Biochemist: The target is dihydrofolate reductase from Caudoviricetes: MLQLVFATCNTKTVDGRNEIAFGLGDGLPWGHIPQDMKNFKARTDNSILIMGAKTFMSFRKPLPGRRHVVVCKSLSTAPQTKDGTYASEIMYDDEFERFLNGDVIITSTATKEYPWDTTVSRNNMAVSIIGGKKLIQQALTRVDQVVHTNIIKDHRVNSDVQMPEELIYTMRNQYKMVENHWYQCDEVTQIIETVYKVK

The starting minibinder is: MSSSDDDNFILVKIVRKKKGNEISSTSNYDDEEEIEIAAEFMREVQKALIKYGRNLEKFQAFLRELAKKFGLEDRVEIELKVE

The two are predicted to dock like this:
């Protein structure tokens, strides 16, 4: 089962225009929200994580207990987390397209003892695409499930990466919204985790 | 959350019919119209959660009327986590 798992925050620019915040520098526009991290872990448990190189490099260390498959440009060296851990599994941009089309991709790095030991396919039991923006845009209409967390703050948030409104509109129209999980996280923060399934 | 507050967790989902002779939805051939009705209902639920999530009684009352309006009153499941 292939899924997208990501979060956004509907907010306003300082001059009052709507925008959909997704990223800020190496982190999240809304900062740390423990319930969101708990939900993310629950949704990606026993799942292969697929992510872009920038997303992987933004982690202090690889997330515990899950395989990390990092999508890179061709001929790139393996990216590192902030603590210097190299990505152990790589997929190139053209291979990510083939993966979305149903191909089995060999992800082992050349430095592994068993270079044929790791593969990923969208038919694996659990596979989660978690970011960044480019991978999410490419995969949206081609996954079995979307888990989207709407971050709700009582104040505006800053961001340097936004999602286009068209992406959210496409998600809501091409998938059926089947679950809404609301949480009061603190006095100024609510989240809604929404499950979308193929029609 | 403190023990003096209600658990601030609400789950809303659409389920298959619970009637004895129809375990699945009203039919295995949910037409695109029924799918769109259910999707619109859930979008309204999302708005209601933002507005009333901090007031469970108002939310439940609103949800009950919303489900009736959409013809979904026997297909909506609410779960509350209470500590």
């Amino acid at each position: 089962m292939l899924q997208l798992v990501f979060a956004t925050c509907n907010t306003k620019t300082v001059d009052g225009r709507n925008e959909i915040a997704f990223g800020l520098g190496d982190g999240l526009p809304w900062g740390h929200i423990p319930q969101d991290m708990k939900n993310f872990k629950a949704r990606t448990d026993n799942s292969i994580l697929i992510m872009g190189a920038k997303t992987f490099m933004s982690f202090r260390k690889p997330l515990p207990g899950r395989r990390h498959v990092v999508v890179c440009k061709s001929l790139s060296t393996a990216p590192q987390t902030k603590d210097g851990t190299y990505a152990s599994e790589i997929m190139y941009d053209d291979e990510f397209e083939r993966f979305l089309n149903g191909d089995v991709i060999i992800t082992s790095t050349a430095t592994k003892e068993y270079p044929w030991d790791t593969t990923v396919s969208r038919n694996n039991m659990a596979v989660s695409i978690i970011g960044g923006k480019k991978l999410i845009q490419q995969a949206l209409t081609r996954v079995d499930q979307v888990v989207h967390t709407n971050i709700i703050k009582d104040h505006r948030v800053n961001s340097d990466v936004q999602m286009p409104e068209e992406l959210i509109y496409t998600m809501r129209n091409q998938y059926k919204m089947v679950e809404n999980h609301w949480y009061q996280c603190d006095e100024v923060t609510q989240i809604i985790e929404t499950v979308y399934k193929v029609k | 959350m403190s023990s003096s507050d209600d658990d601030n967790f609400i789950l809303v989902k659409i389920v298959r019919k619970k009637k004895g002779n129809e375990i699945s939805s009203t039919s295995n051939y949910d037409d695109e119209e029924e799918i769109e009705i259910a999707a619109e209902f859930m979008r309204e639920v999302q708005k209601a959660l933002i507005k009333y999530g901090r007031n469970l009684e108002k939310f439940q009352a609103f949800l009950r009327e919303l489900a009736k309006k959409f013809g979904l009153e026997d297909r909506v499941e609410i779960e509350l986590k209470v500590e």

Structural biologist: The structures and binding effects described here, however plausible, are computed rather than measured.

Biochemist: Binder Gln46, in the first helix, hydrogen-bonds to target Arg172 and Thr194 and rests against Ile192. Does lysine in its place leave affinity intact?

Structural biologist: No, predicted affinity drops. No reliable pose emerges, but lysine cannot accept hydrogen bonds as glutamine does, and target Arg172 may repel it.

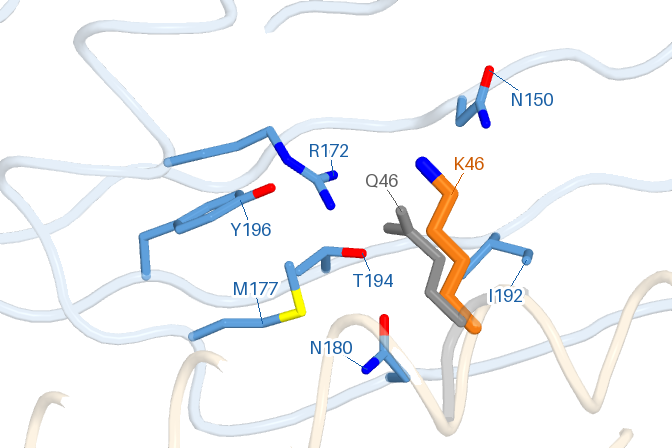
Lysine (orange) replaces binder Gln46 (gray), overlaid on the starting pose with target residues in blue, including Arg172, Ile192 and Thr194. In every panel, a dashed line is a polar contact in that particular model; a bond that most other predictions lack is treated as absent in the text.

Biochemist: The binder's helical Met42 lies across target Met177 through Asn180. Would a variant with lysine there outcompete the parent, our best design so far?

Structural biologist: No, it is predicted to lose badly, with no dependable pose. Burying a charge against that target strand is probably costly.

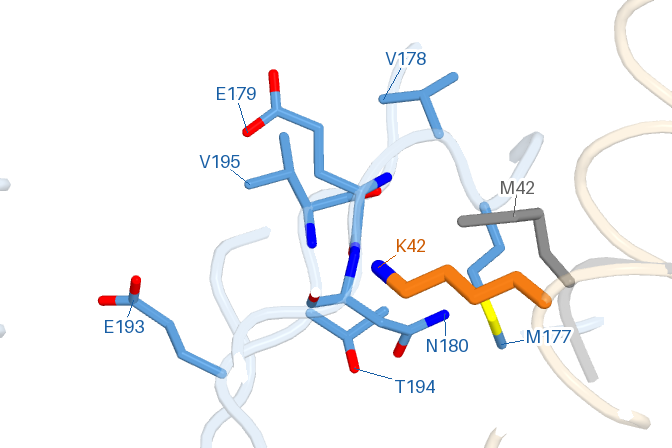
Lysine in place of binder Met42, overlaid beside target Met177 through Asn180.

Biochemist: Ile10, on the binder's first strand, pairs backbones with target Trp182 and leans against it. Is tryptophan in place of Ile10 likely to hurt?

Structural biologist: Yes, it likely hurts a great deal. The variant's placement is uncertain; the bulky ring may crowd the strand pairing.

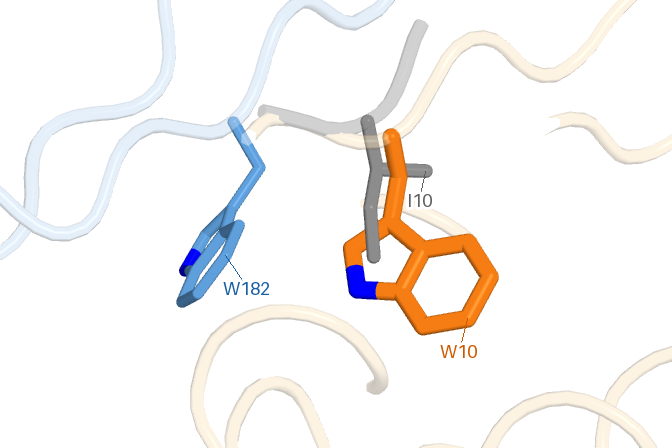
Tryptophan in place of binder Ile10, overlaid beside target Trp182.

Biochemist: Binder loop residue Arg54 contacts target Trp182 and hydrogen-bonds to Gln184 and the Glu187 backbone. Is methionine there predicted to strengthen or weaken binding?

Structural biologist: It is predicted to strengthen it greatly, and this becomes the parent. Methionine gives up those hydrogen bonds but still nestles against target Trp182 and Gln184, while binder Gln46 gains contact with target Met177. A nonpolar chain probably suits the tryptophan's surroundings better than a charge.

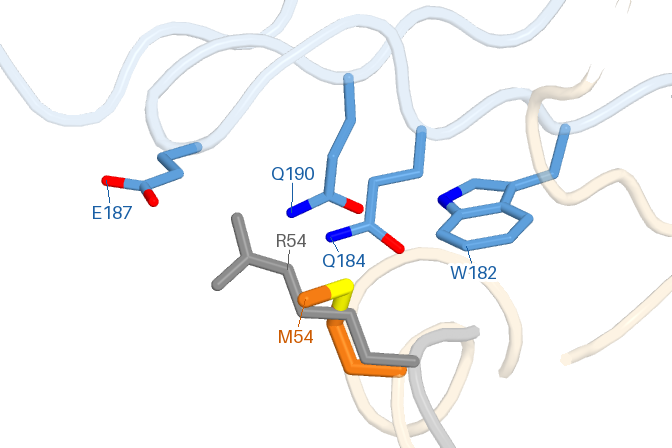
Methionine in place of binder Arg54, with target Trp182, Gln184 and Glu187.

Biochemist: The binder's helical Arg43 only grazes target Arg172 and Met177. Does leucine in its place leave affinity intact?

Structural biologist: Predicted affinity actually increases, so leucine is carried forward. It settles against both residues, probably relieving repulsion between the arginines while adding hydrophobic contact. The pose also shifts: binder Asn8 and Ile10 lose their backbone pairing with the target, and Asn21, on the binder's second strand, pairs with target Gln184.

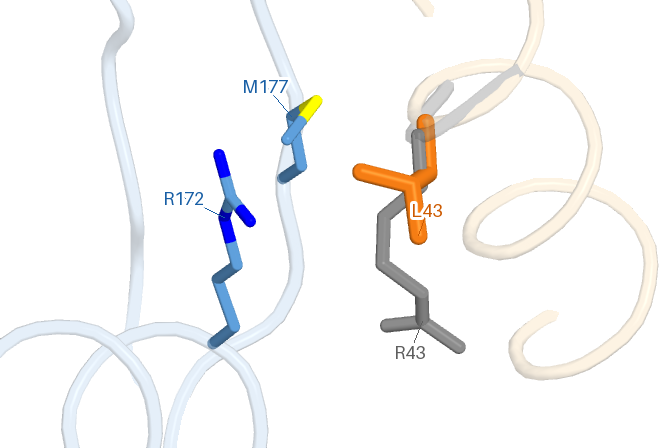
Leucine in place of binder Arg43, with target Arg172 and Met177.

Biochemist: Binder Met54 now touches target Trp182, Gln184 and Gln190. Would a variant restoring arginine outcompete this parent?

Structural biologist: No, it is expected to lose heavily. Arginine recovers its hydrogen bonds, and the binder returns to pairing through its first strand. Those bonds apparently fail to repay the cost of drawing a charge out of water.

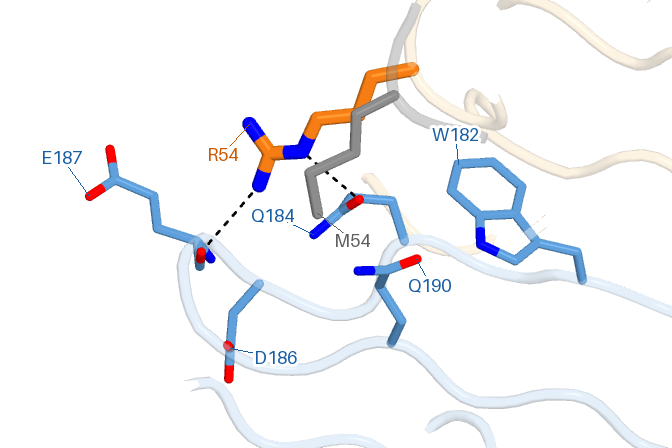
Arginine in place of binder Met54, with target Trp182, Gln184, Glu187 and Gln190.

Biochemist: Is glutamine in place of Met54, against those same three target residues, likely to hurt?

Structural biologist: Yes, it likely hurts severely. Glutamine touches target Trp182 and hydrogen-bonds to Gln184, but loses Gln190, and the first-strand pairing returns. Since glutamine is neutral, polarity rather than charge alone seems to be the problem.

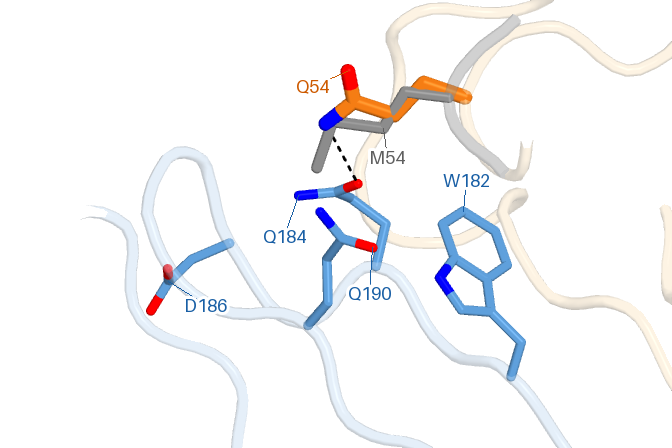
Glutamine in place of binder Met54, with target Trp182, Gln184 and Gln190.

Biochemist: Ser25, on the binder's second strand, pairs backbones with target Asn180. Should tyrosine there strengthen or weaken binding?

Structural biologist: It is predicted to weaken it. Tyrosine keeps the pairing and adds packing and a hydrogen bond to target Asn180, but binder Met42 loses its bond to that residue, and binder Asn21 loses some contacts. Accommodating the ring may cost more than it gains.

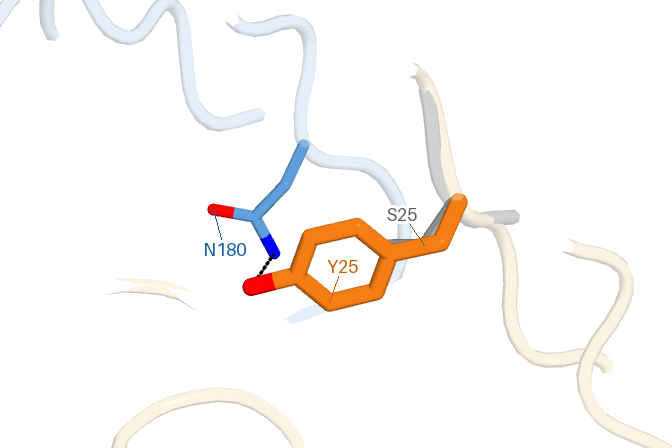
Tyrosine in place of binder Ser25, with target Asn180.

Biochemist: Gly20, on the same binder strand, just brushes target Gln184. Does alanine in its place leave affinity intact?

Structural biologist: No, computed affinity drops sharply. Alanine makes no lasting contact, and pairing reverts to the first strand. Glycine may permit a backbone shape that the second strand needs to engage.

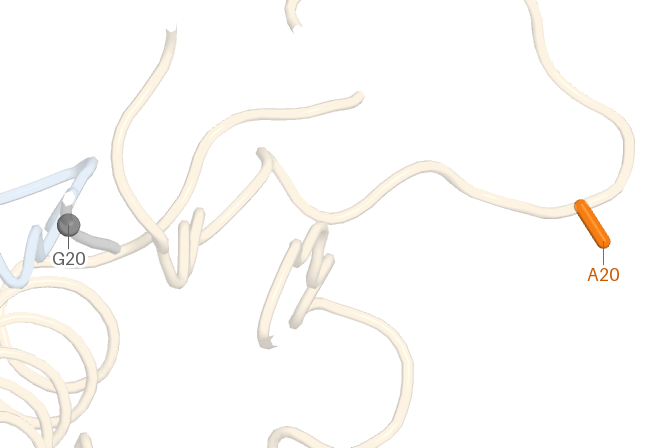
Alanine in place of binder Gly20, with the parent overlaid on the variant's pose.

Biochemist: Further along, binder Thr26 rests against target Glu179. Would a variant with serine there outcompete the parent?

Structural biologist: No, it is predicted to fall far behind. That contact disappears and the pose shifts, with binder Asn8 replacing Asn21 opposite target Gln184, and binder Asp6 forming a salt bridge to target Lys38. Threonine's extra methyl probably supports both packing and strand shape.

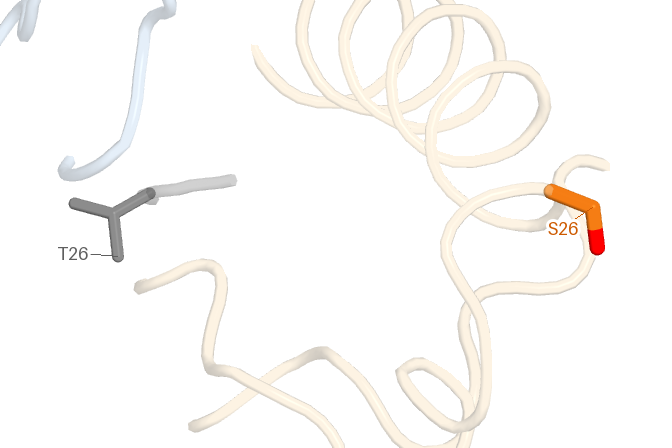
Serine in place of binder Thr26, with the parent overlaid on the variant's pose.

Biochemist: Binder Met42 covers target Met177, Val178 and Glu179 in this parent. Is a valine substitution likely to hurt?

Structural biologist: Yes, it likely does major harm, leaving no trustworthy pose. Valine is nonpolar but short and branched. Together with the lysine result, this suggests the site needs both reach and hydrophobicity.

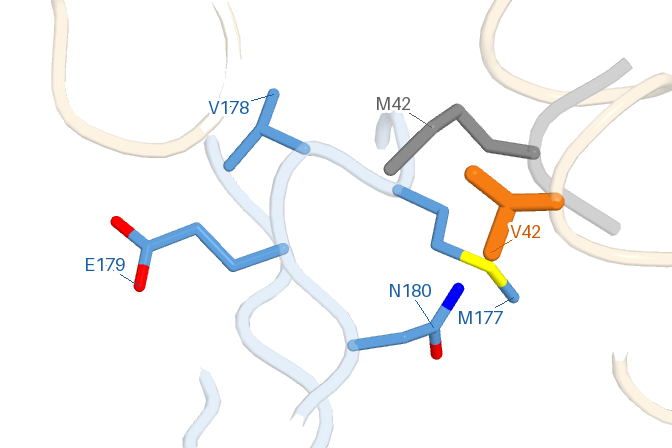
Valine in place of binder Met42, overlaid beside target Met177 through Asn180.

Biochemist: Binder Gln46 now hydrogen-bonds to target Arg172, Asn180 and Thr194. Would alanine there strengthen or weaken binding?

Structural biologist: It is predicted to weaken it greatly, and the binder's placement becomes unclear. With lysine also unfavorable, glutamine's neutral amide, both donor and acceptor, seems to be what suits this polar patch.

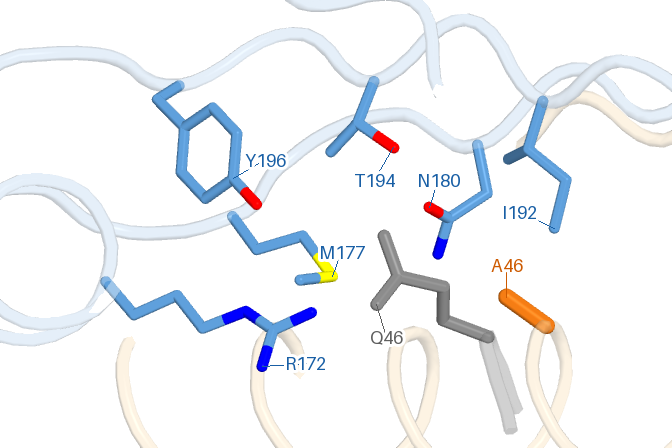
Alanine in place of binder Gln46, overlaid beside target Arg172, Asn180 and Thr194.

Biochemist: Binder Asn21 touches target Trp182 and pairs backbones with Gln184. Does histidine in its place leave affinity intact?

Structural biologist: No, modelled affinity falls steeply. There is no reliable pose to explain why, though the ring may fit poorly at this end of the strand.

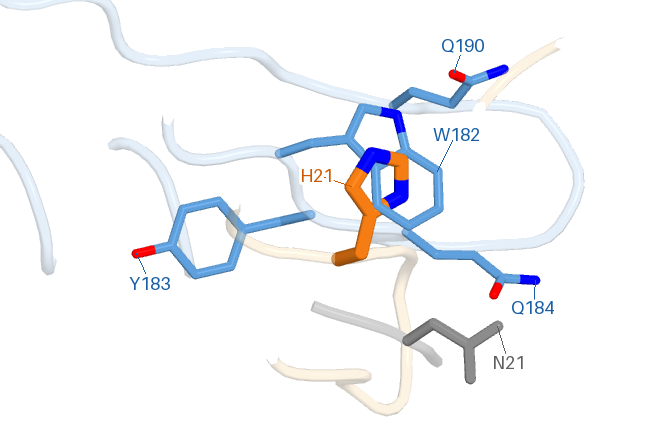
Histidine in place of binder Asn21, overlaid beside target Trp182, Tyr183 and Gln184.

Biochemist: Ser24, on that binder strand, sits against target His181. Would a variant with alanine there outcompete the parent?

Structural biologist: No, it is expected to lose by a wide margin. Only a hydroxyl is removed, so that group presumably matters, but without a settled pose the contacts cannot say how.

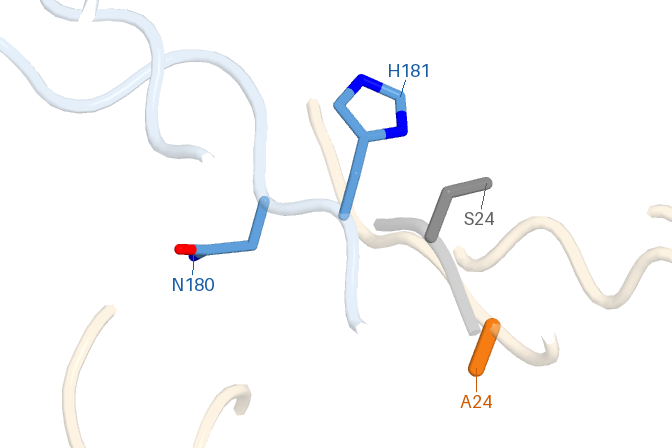
Alanine in place of binder Ser24, with target Asn180 and His181.

Biochemist: The binder's helical Ala39 has no consistent contact with the target. Is asparagine in its place likely to hurt?

Structural biologist: No, it is predicted to help, and this variant becomes the parent. Asparagine hydrogen-bonds to the backbone of target Arg172, Tyr175 and Met177 and touches Lys176, probably anchoring the helix through otherwise unused backbone groups. Binder Asp30 also gains a salt bridge to target Lys176, although binder Asn21 loses its contacts.

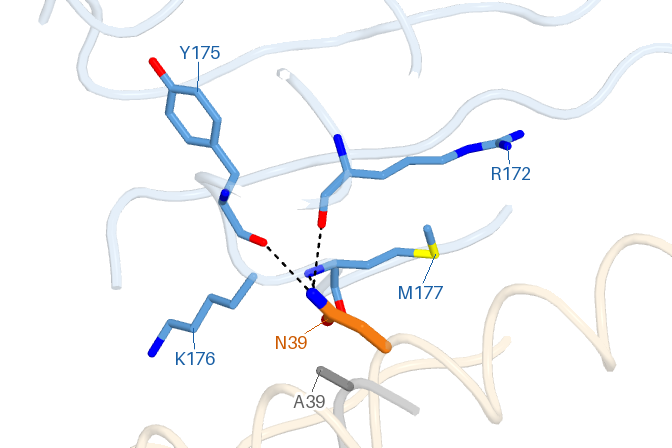
Asparagine in place of binder Ala39, with target Arg172, Tyr175, Lys176 and Met177.

Biochemist: Binder loop residue Phe9 no longer holds any target contact. Should tyrosine there strengthen or weaken binding?

Structural biologist: Neither; predicted binding stays about the same, and the parent is kept. Tyrosine also finds no steady partner, so its hydroxyl probably has little to contribute.

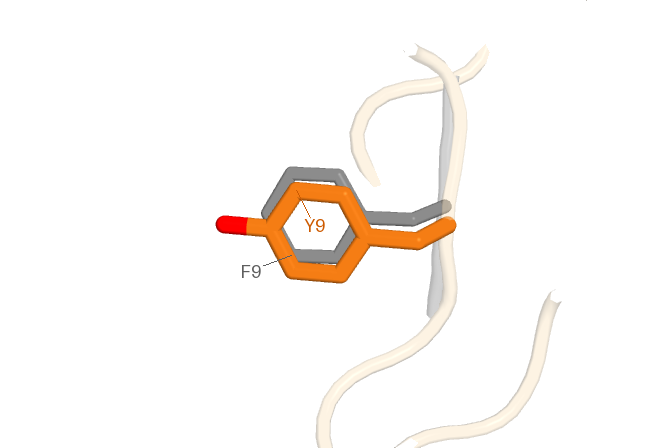
Tyrosine in place of binder Phe9.

Biochemist: Glu22, on the binder's second strand, lies against target Tyr183. Does phenylalanine in its place leave affinity intact?

Structural biologist: Yes, predicted affinity is about the same, so the parent stays. The ring touches target His181 and Tyr183, and binder Asn21 regains its contacts. However, binder Ser24 lets go of target His181, and binder Ser25 loses a hydrogen bond to target Asn180. The gains and losses may cancel.

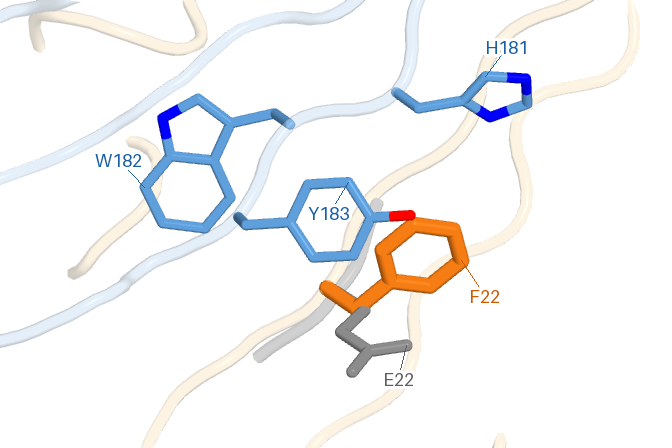
Phenylalanine in place of binder Glu22, with target His181, Trp182 and Tyr183.

Biochemist: Which design ranks best overall?

Structural biologist: The one with methionine in place of Arg54, leucine in place of Arg43 and asparagine in place of Ala39. It is predicted to bind far better than the start, with a confidently modelled interface: MSSSDDDNFILVKIVRKKKGNEISSTSNYDDEEEIEIANEFMLEVQKALIKYGMNLEKFQAFLRELAKKFGLEDRVEIELKVE

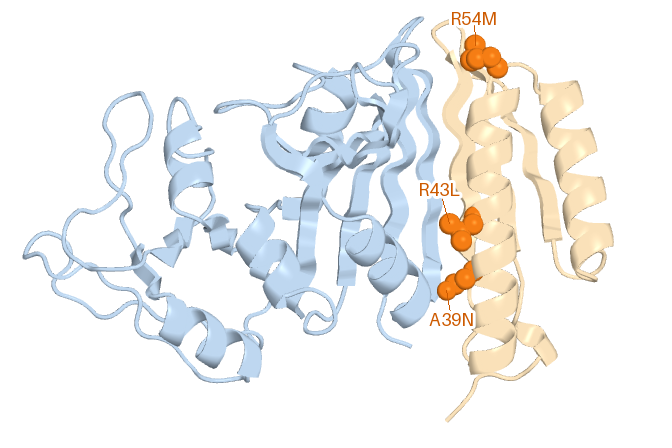
The whole complex, with the target pale blue, the binder pale orange and the substituted side chains as orange spheres.

Biochemist: What does this target want from a binder?

Structural biologist: The predictions favor a strand paired along the target's own, with a helix packed beside it. Binder Ile23, Ser25 and Ser27 pair backbones with target Trp182, Asn180 and Val178, respectively. That binder strand does best keeping Gly20, Asn21, Ser24, Ser25 and Thr26, while position 22 tolerates phenylalanine.

They also favor nonpolar side chains at three binder positions: a long Met42 across target Met177 and Glu179, Leu43 against target Arg172 and Met177, and Met54 on target Trp182. Neutral amides suit the polar sites, with binder Asn39 reaching the target backbone and binder Gln46 bonding to target Asn180 and Thr194.

They disfavor positive charge at binder positions 42, 43, 46 and 54, a polar residue at 54, shortened side chains at 42 and 46, and a bulky ring at 25. Extra hydrogen bonds alone do not ensure better predicted binding, particularly when they displace contacts elsewhere.